The starting design was a 91-residue minibinder that laid two helices against its target, a bacterial phage tail assembly protein. Every structure and binding outcome described here came from prediction, and none was measured.

Target sequence: MKIIFKKPFNFEGKDYMDLDLDMDALTGRDLINANKEAVALGDASPVNEFSKTYLAAVAAKAAKVPVDMILSLPASDFTSLTLQVQNFLFGMESGVVEQSKNSEKLVC

Starting binder: SRAVVRNSIRMIREIEASMDQAFAMLRRAKKPGPVAKLQDALDRLFGYLMRHKKNIREFARRADLSDPENRALVEEGLRLANDVEEKARNN

Structure prediction before any mutation:
């Protein structure tokens, strides 16, 4: 899963044009650890699949970046990224995003 | 105790938003796997809703309802909880 930013995003002195989220490499332990990180960041959501903080932590695991980078994204890129992670966690196929298929490859 | 009710009201609003997302995703789900995952998430959300509704009812049983602040919290909380419950059952 590749998330392409609307503008170059600078984090800790490095410019990012995109993030590559290796979602298929995630394990159950990765998801448990992402939840622990979200809780440490103050997440109190009753079902974590709907928590923006949890979704950001999962994305950080998949991209091998600090969660703070994900949380620092412009709002539109953050929203696109968290929605794509959420769809993956529920097993929602590209067919559901068919009318935004090109958007998924460029933006979410 | 009022703080508990205010927190429950806040959580019920988050539960409603999450249920709305889950129902929208469920309308798009095509395969049994995603449908089962979304149904499980909705079951968990409903369980949390009922827990918060119970918290509000327990406050209402103990509280001095001649106090307008207590009455307003109970009325707001139970109305919200009942509305979200009805919405969930109708989807």
């Amino acid at each position: 899963m590749k998330i392409i930013f609307k503008k170059p995003f600078n984090f800790e002195g490095k410019d990012y044009m995109d993030l590559d989220l290796d979602m298929d490499a995630l394990t159950g332990r990765d998801l448990i650890n992402a939840n622990k990180e979200a809780v440490a960041l103050g997440d109190a959501s009753p079902v974590n699949e709907f928590s923006k903080t949890y979704l950001a932590a999962v994305a950080a695991k998949a991209a091998k970046v600090p969660v703070d980078m994900i949380l620092s994204l412009p709002a539109s890129d953050f929203t696109s990224l968290t929605l794509q992670v959420q769809n993956f966690l529920f097993g929602m196929e590209s067919g559901v995003v068919e009318q935004s298929k090109n958007s998924e490859k460029l933006v979410c | 105790s009022r703080a508990v009710v205010r927190n429950s009201i806040r959580m019920i609003r988050e539960i409603e938003a999450s249920m709305d997302q889950a129902f929208a995703m469920l309308r798009r789900a095509k395969k049994p796997g995603p449908v089962a995952k979304l149904q499980d998430a909705l079951d968990r959300l409903f369980g949390y809703l009922m827990r918060h509704k119970k918290n509000i009812r327990e406050f209402a049983r103990r509280a001095d309802l001649s106090d307008p602040e207590n009455r307003a919290l109970v009325e707001e909380g139970l109305r919200l909880a009942n509305d979200v419950e009805e919405k969930a059952r109708n989807n």

Two target phenylalanines lay at the centre of the interface. Phe50 met binder Ser18, Gln21 and Ala22 from helix 1 and Ala41 and Leu45 from helix 2, while Phe90 met binder Met25, Lys37, Leu38 and Ala41. Around them, binder Gln21 and Arg28 hydrogen-bonded to target Gln86 and Asn87, respectively, and binder Arg44 formed a salt bridge with target Glu49. Each variant was made by mutating the best binder so far, called the parent sequence.

The first variant combined E14D, R28E, A29I and L38Y. Binder Glu14 had grazed target Ser45 and Pro46, Arg28 had bonded to target Asn87 and shared target Met92 with Ala29, and Leu38 had rested on target Phe90. For this binder, the set was predicted to hinder binding severely. No reliable complex emerged, so the cause is uncertain, though reversing a charge and enlarging two interface side chains could each disturb the fit.

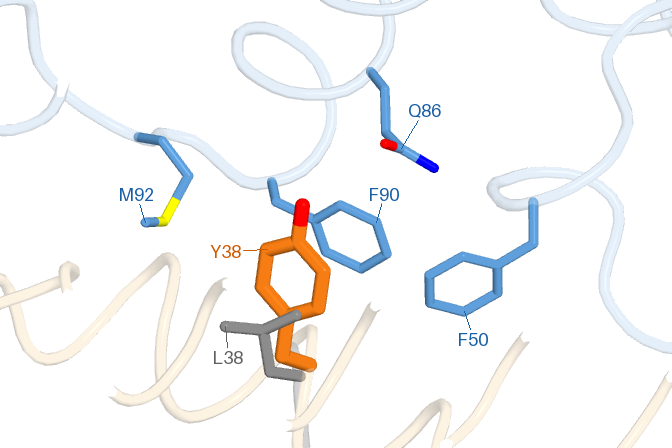
L38Y, overlaid on the parent's pose near target Phe50, Gln86, Phe90 and Met92, with the old side chain gray, the new one orange and target residues blue. The close-ups each come from a single predicted structure, whose polar contacts are dashed; the text counts only contacts that most of the models share.

A41V and Y48F altered helix 2, where Ala41 touched both central target phenylalanines and Tyr48 covered target Pro46 and Val47. With both present, the binder's predicted hold loosened greatly. Val41 added a contact with target Val47, Phe48 kept only target Pro46, and binder Arg44 lost its salt bridge. A branched valine may have needed more room than position 41 offered.

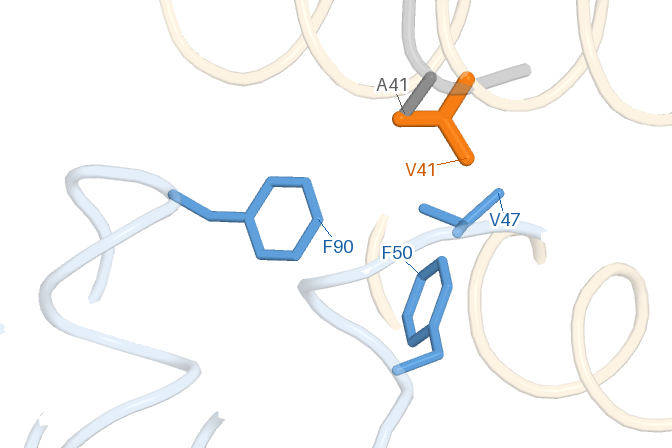
A41V beside target Val47, Phe50 and Phe90.

In helix 1, S18W and M25Q replaced a serine against target Phe50 and a methionine spanning target Gln86, Phe90 and Met92. These mutations sharply weakened computed binding, and the binder could not be placed with confidence. Tryptophan may have been too bulky, or glutamine too polar for that largely hydrophobic patch.

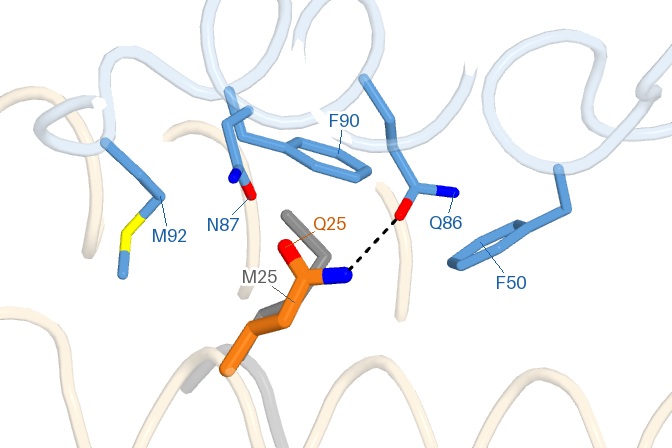
M25Q among target Phe50, Gln86, Asn87, Phe90 and Met92.

K37I and L45N changed a lysine lying on target Phe90 and a leucine against target Val47 and Phe50. The pair was predicted to be a major hindrance to binding, leaving no dependable bound arrangement. One plausible cost was putting asparagine against nonpolar side chains, which cannot replace the hydrogen bonds that an amide makes with water.

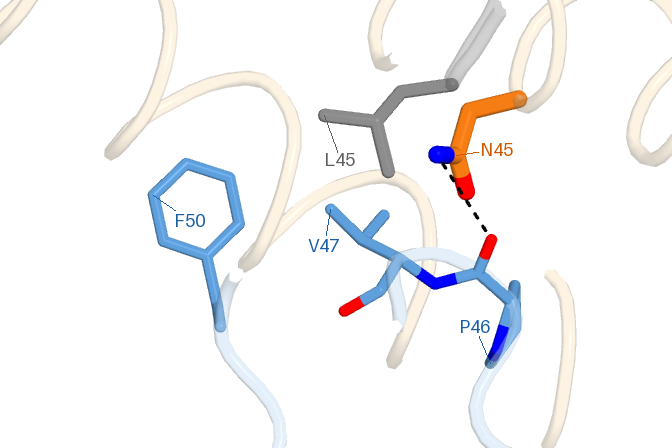
L45N near target Pro46, Val47 and Phe50.

M25Y came with R61K. Binder Met25 had contacted target Gln86, Phe90 and Met92, whereas Arg61 had no lasting partner on the target. The modelled hold stayed about the same, and the parent sequence was retained. Tyr25 preserved the methionine's contacts and hydrogen-bonded to target Gln86 and Asn87, a reminder that extra hydrogen bonds need not bring a net gain.

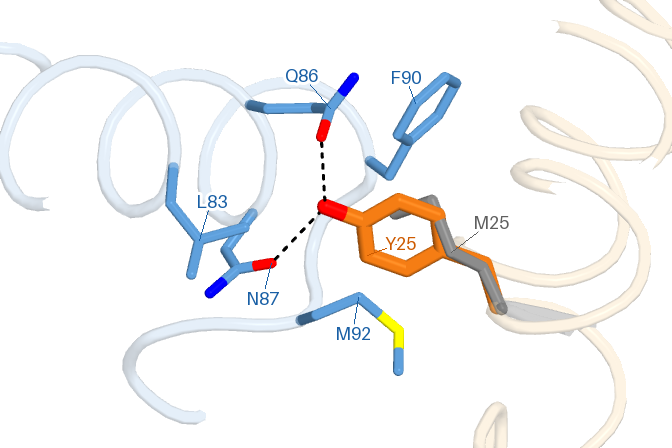
M25Y near target Gln86, Asn87, Phe90 and Met92, with the parent overlaid on the variant's pose.

Next came L38I, at a leucine touching target Phe90, and Y48K, at the tyrosine over target Pro46 and Val47. Together they strengthened predicted binding and entered the parent sequence. Ile38 still met target Phe90, Lys48 kept only target Pro46, and binder Leu45 now reached that proline too. Exchanging a rigid ring for a flexible chain may have let helix 2 settle more comfortably, although neither mutation was tested alone.

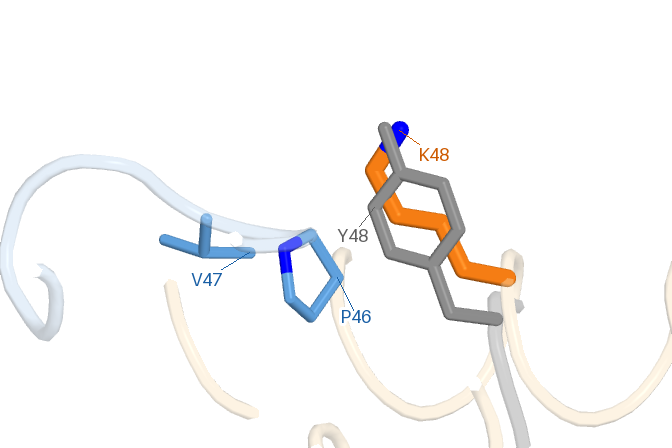
Y48K beside target Pro46 and Val47.

N7F and S18N changed an asparagine with no steady target contact and the serine against target Phe50. For this binder, the pair helped predicted binding, and both were carried forward. Phe7 made no steady contact either, and Asn18 stayed on target Phe50. Binder Met11 and Leu45 no longer packed against target Pro46, nor binder Met25 against target Gln86. These contacts do not explain the gain.

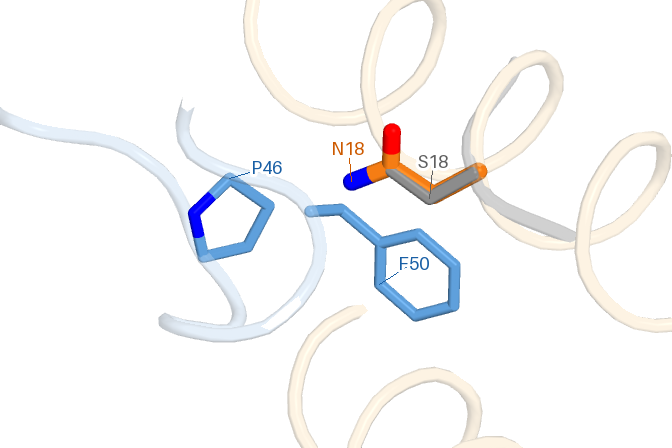
S18N near target Pro46 and Phe50, with the parent overlaid on the variant's pose.

M11Q, P34S, K37R and D43G arrived together. Met11 had brushed target Ala44, Pro34 had touched target Gly91, Lys37 had lain on target Phe90, and Asp43 had no regular target partner. With all four present, the computed hold tightened, and this became the parent sequence. New hydrogen bonds reached the target's backbone: from binder Gln11 to Ala44, from binder Ser34 to Phe90 and Gly91, and from binder Arg37 to Leu89. Arg37 also stayed against target Phe90, and binder Glu14 gained packing with target Ser45. Securing the exposed backbone at both ends of the site probably helped, though the credit belongs to the group.

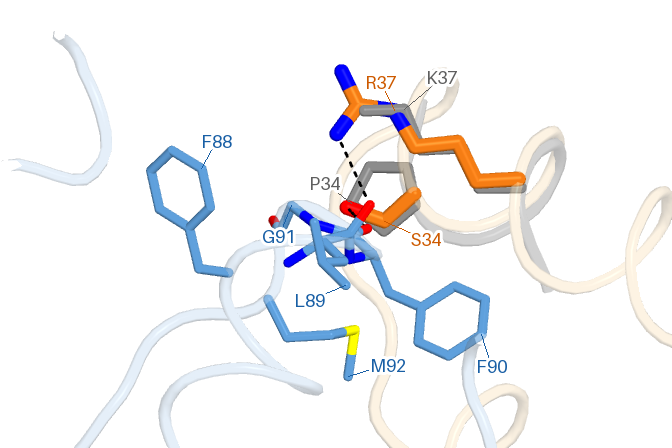
K37R and P34S along the target stretch from Phe88 to Met92.

Another variant carried A22M, R28K, R37M and R44M. Ala22 had sat against target Phe50, and the three arginines had made polar links to target Asn87, Leu89 and Glu49, respectively. The combination greatly weakened predicted binding and gave no trustworthy complex. Methionine cannot reproduce arginine's charge or hydrogen bonding, and it may also have crowded position 22.

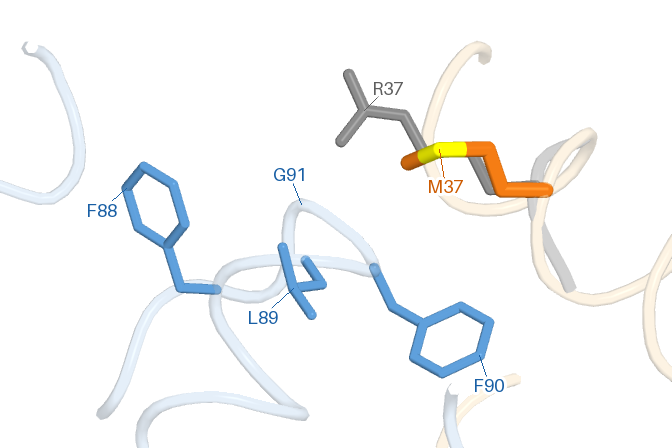
R37M beside target Phe88, Leu89, Phe90 and Gly91.

Q11H and R37V replaced the residues bonded to the backbone of target Ala44 and Leu89. For this binder, they were predicted to hinder binding badly. His11 kept its hydrogen bond and added packing with target Ala44 and Pro46, while Val37 touched target Phe90 but made no bond to target Leu89. Shortening position 37 to a branched, nonpolar side chain seems the likelier cost.

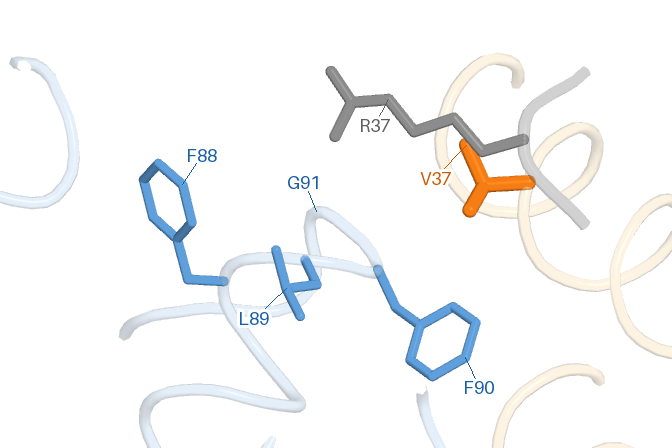
R37V alongside target Phe88, Leu89, Phe90 and Gly91.

E14D shortened a glutamate that bonded to target Ser45 and lay against both it and Pro46, while A29V enlarged a loop alanine that skimmed target Met92. With these in place, the modelled hold loosened. Asp14 retained only target Pro46, and Val29 packed against target Met92. Binder Arg28 lost that methionine, and binder Ala41 lost target Phe50. Aspartate was probably too short to reach the serine, and valine may have displaced its neighbour.

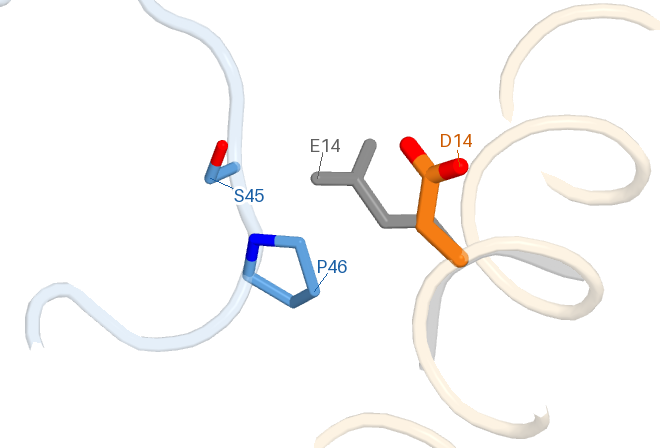
E14D next to target Ser45 and Pro46.

I15Y, Q21E, M25L and K48Y followed. Binder Ile15 and Lys48 had touched target Pro46, Gln21 had engaged target Phe50 and Gln86, and Met25 had bridged target Phe90 and Met92. The set weakened computed binding. Tyr15 and Glu21 kept their predecessors' contacts and Tyr48 regained target Val47, but Leu25 lost target Met92. Binder Gln11 and Glu14 also lost their hydrogen bonds, perhaps because two new rings around target Pro46 shifted that end of the interface.

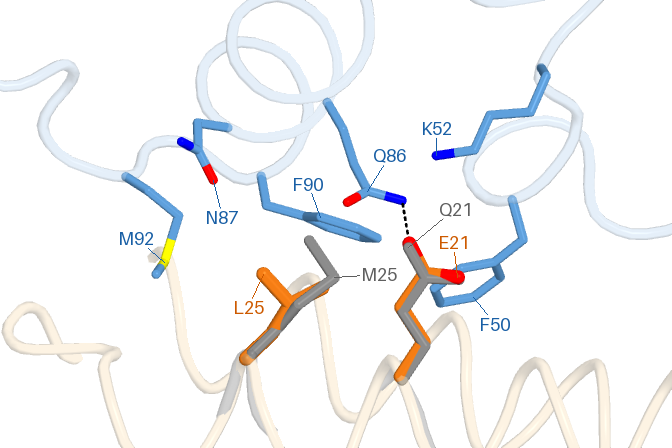
M25L and Q21E near target Phe50, Gln86, Phe90 and Met92, with the parent overlaid on the variant's pose.

M25V and I38W changed two residues resting on target Phe90, the methionine also touching target Met92. They were predicted to impair binding heavily. Trp38 spread across target Phe50, Phe90 and Met92, while Val25 kept only the last. Binder Ala22 lost target Phe50, Arg28 lost target Met92, and Ser34 lost its bond to target Gly91. The large indole may have made its contacts at its neighbours' expense.

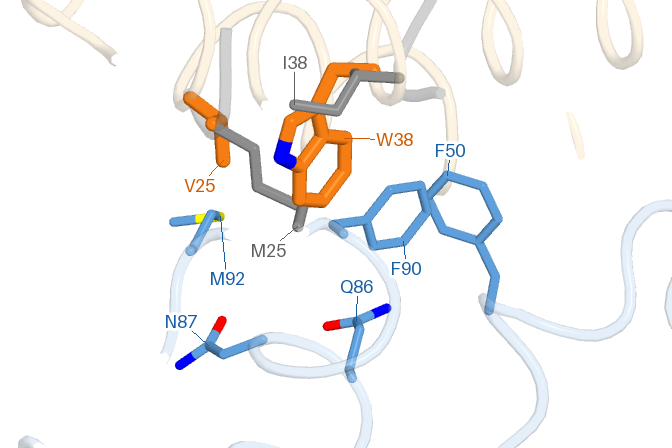
I38W and M25V among target Phe50, Gln86, Asn87, Phe90 and Met92.

R37K and I38L restored two starting residues at positions touching target Phe90, where Arg37 also bonded to target Leu89. The predicted hold was essentially unchanged, and the parent sequence stayed. Both replacements met target Phe90, although the backbone bond disappeared, as did binder Ala41's contact with target Phe50. That bond therefore seemed dispensable when position 37 remained long and positively charged.

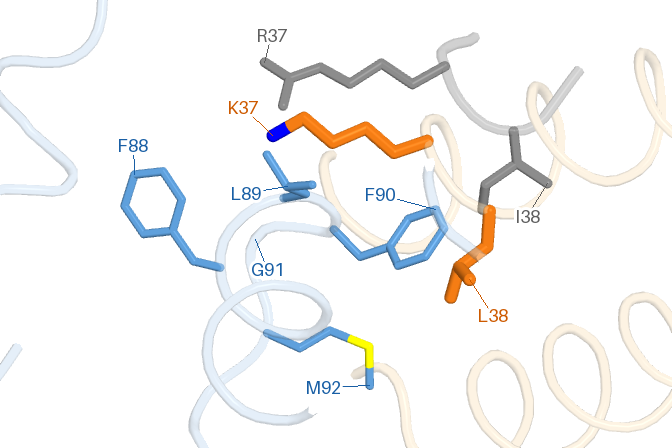
R37K and I38L along the target stretch from Phe88 to Met92.

A41K and R44Y replaced the alanine against target Phe50 and Phe90 and the arginine that touched target Val47 and paired with target Glu49. These mutations drastically weakened predicted binding, and no convincing placement was found. Lysine may have forced bulk and charge into a tight hydrophobic spot, while tyrosine could not form the salt bridge.

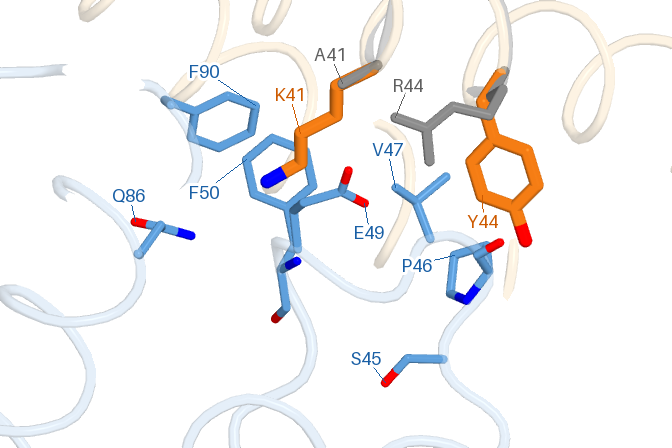
R44Y and A41K, overlaid on the parent's pose near target Val47, Glu49, Phe50 and Phe90.

Q21L, R37L, I38H and L45Y spanned both helices. Gln21 and Arg37 had bonded to target Gln86 and Leu89, Ile38 had met target Phe90, and Leu45 had covered target Val47 and Phe50. For this binder, the combination greatly hindered computed binding and left the bound geometry unresolved. It removed hydrogen-bonding groups while putting more polar rings into the hydrophobic centre, and either could have mattered.

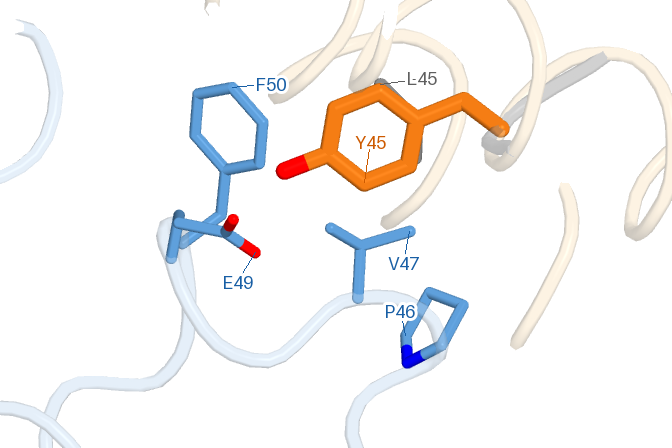
L45Y, overlaid on the parent's pose near target Pro46, Val47, Glu49 and Phe50.

A22F and K31L changed the alanine against target Phe50 and a loop lysine in glancing contact with target Gly91. With both present, the expected hold loosened greatly, and there was no reliable complex to inspect. Crowding at position 22 is a reasonable guess that would also fit the variant containing A22M.

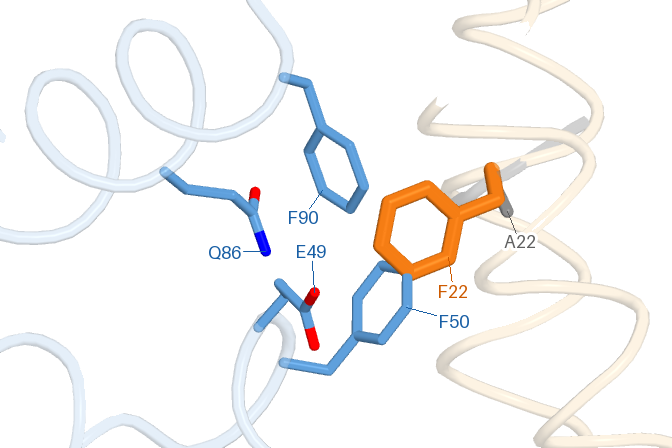
A22F, overlaid on the parent's pose near target Glu49, Phe50, Gln86 and Phe90.

The best design overall was the eighth variant, carrying N7F, M11Q, S18N, P34S, K37R, L38I, D43G and Y48K. Its interface was modelled with confidence, and its predicted binding was far better than that of the starting design.

Final binder: SRAVVRFSIRQIREIEANMDQAFAMLRRAKKPGSVARIQDALGRLFGKLMRHKKNIREFARRADLSDPENRALVEEGLRLANDVEEKARNN

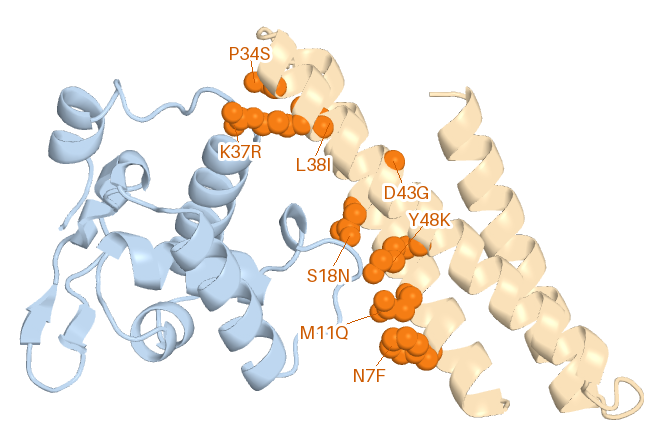
The whole final complex, with the target pale blue, the binder pale orange and side chains that differ from the start shown as orange spheres.

Against this target, the predictions favored a close hydrophobic fit around its Phe50 and Phe90. On the binder, that meant small alanines at 22 and 41, isoleucine or leucine at 38, leucine at 45, and a side chain at 25 long enough to span target Phe90 and Met92, as methionine and tyrosine did. Binder Asn18 added cover for target Phe50, while binder Ile15 and Lys48 flanked target Pro46.

Around that centre, the predictions favored polar side chains able to reach their partners: Gln11 and Ser34 for the target backbone, Glu14 for target Ser45, Gln21 for target Gln86, Arg28 for target Asn87 and Arg44 for target Glu49, with arginine or lysine at 37. They disfavored variants that enlarged binder positions 22 or 41, put rings at 38 or polar groups at 45, shortened 14 or 37, or replaced Arg28 or Arg44. Because mutations always came in groups, these preferences remain inferences about individual positions.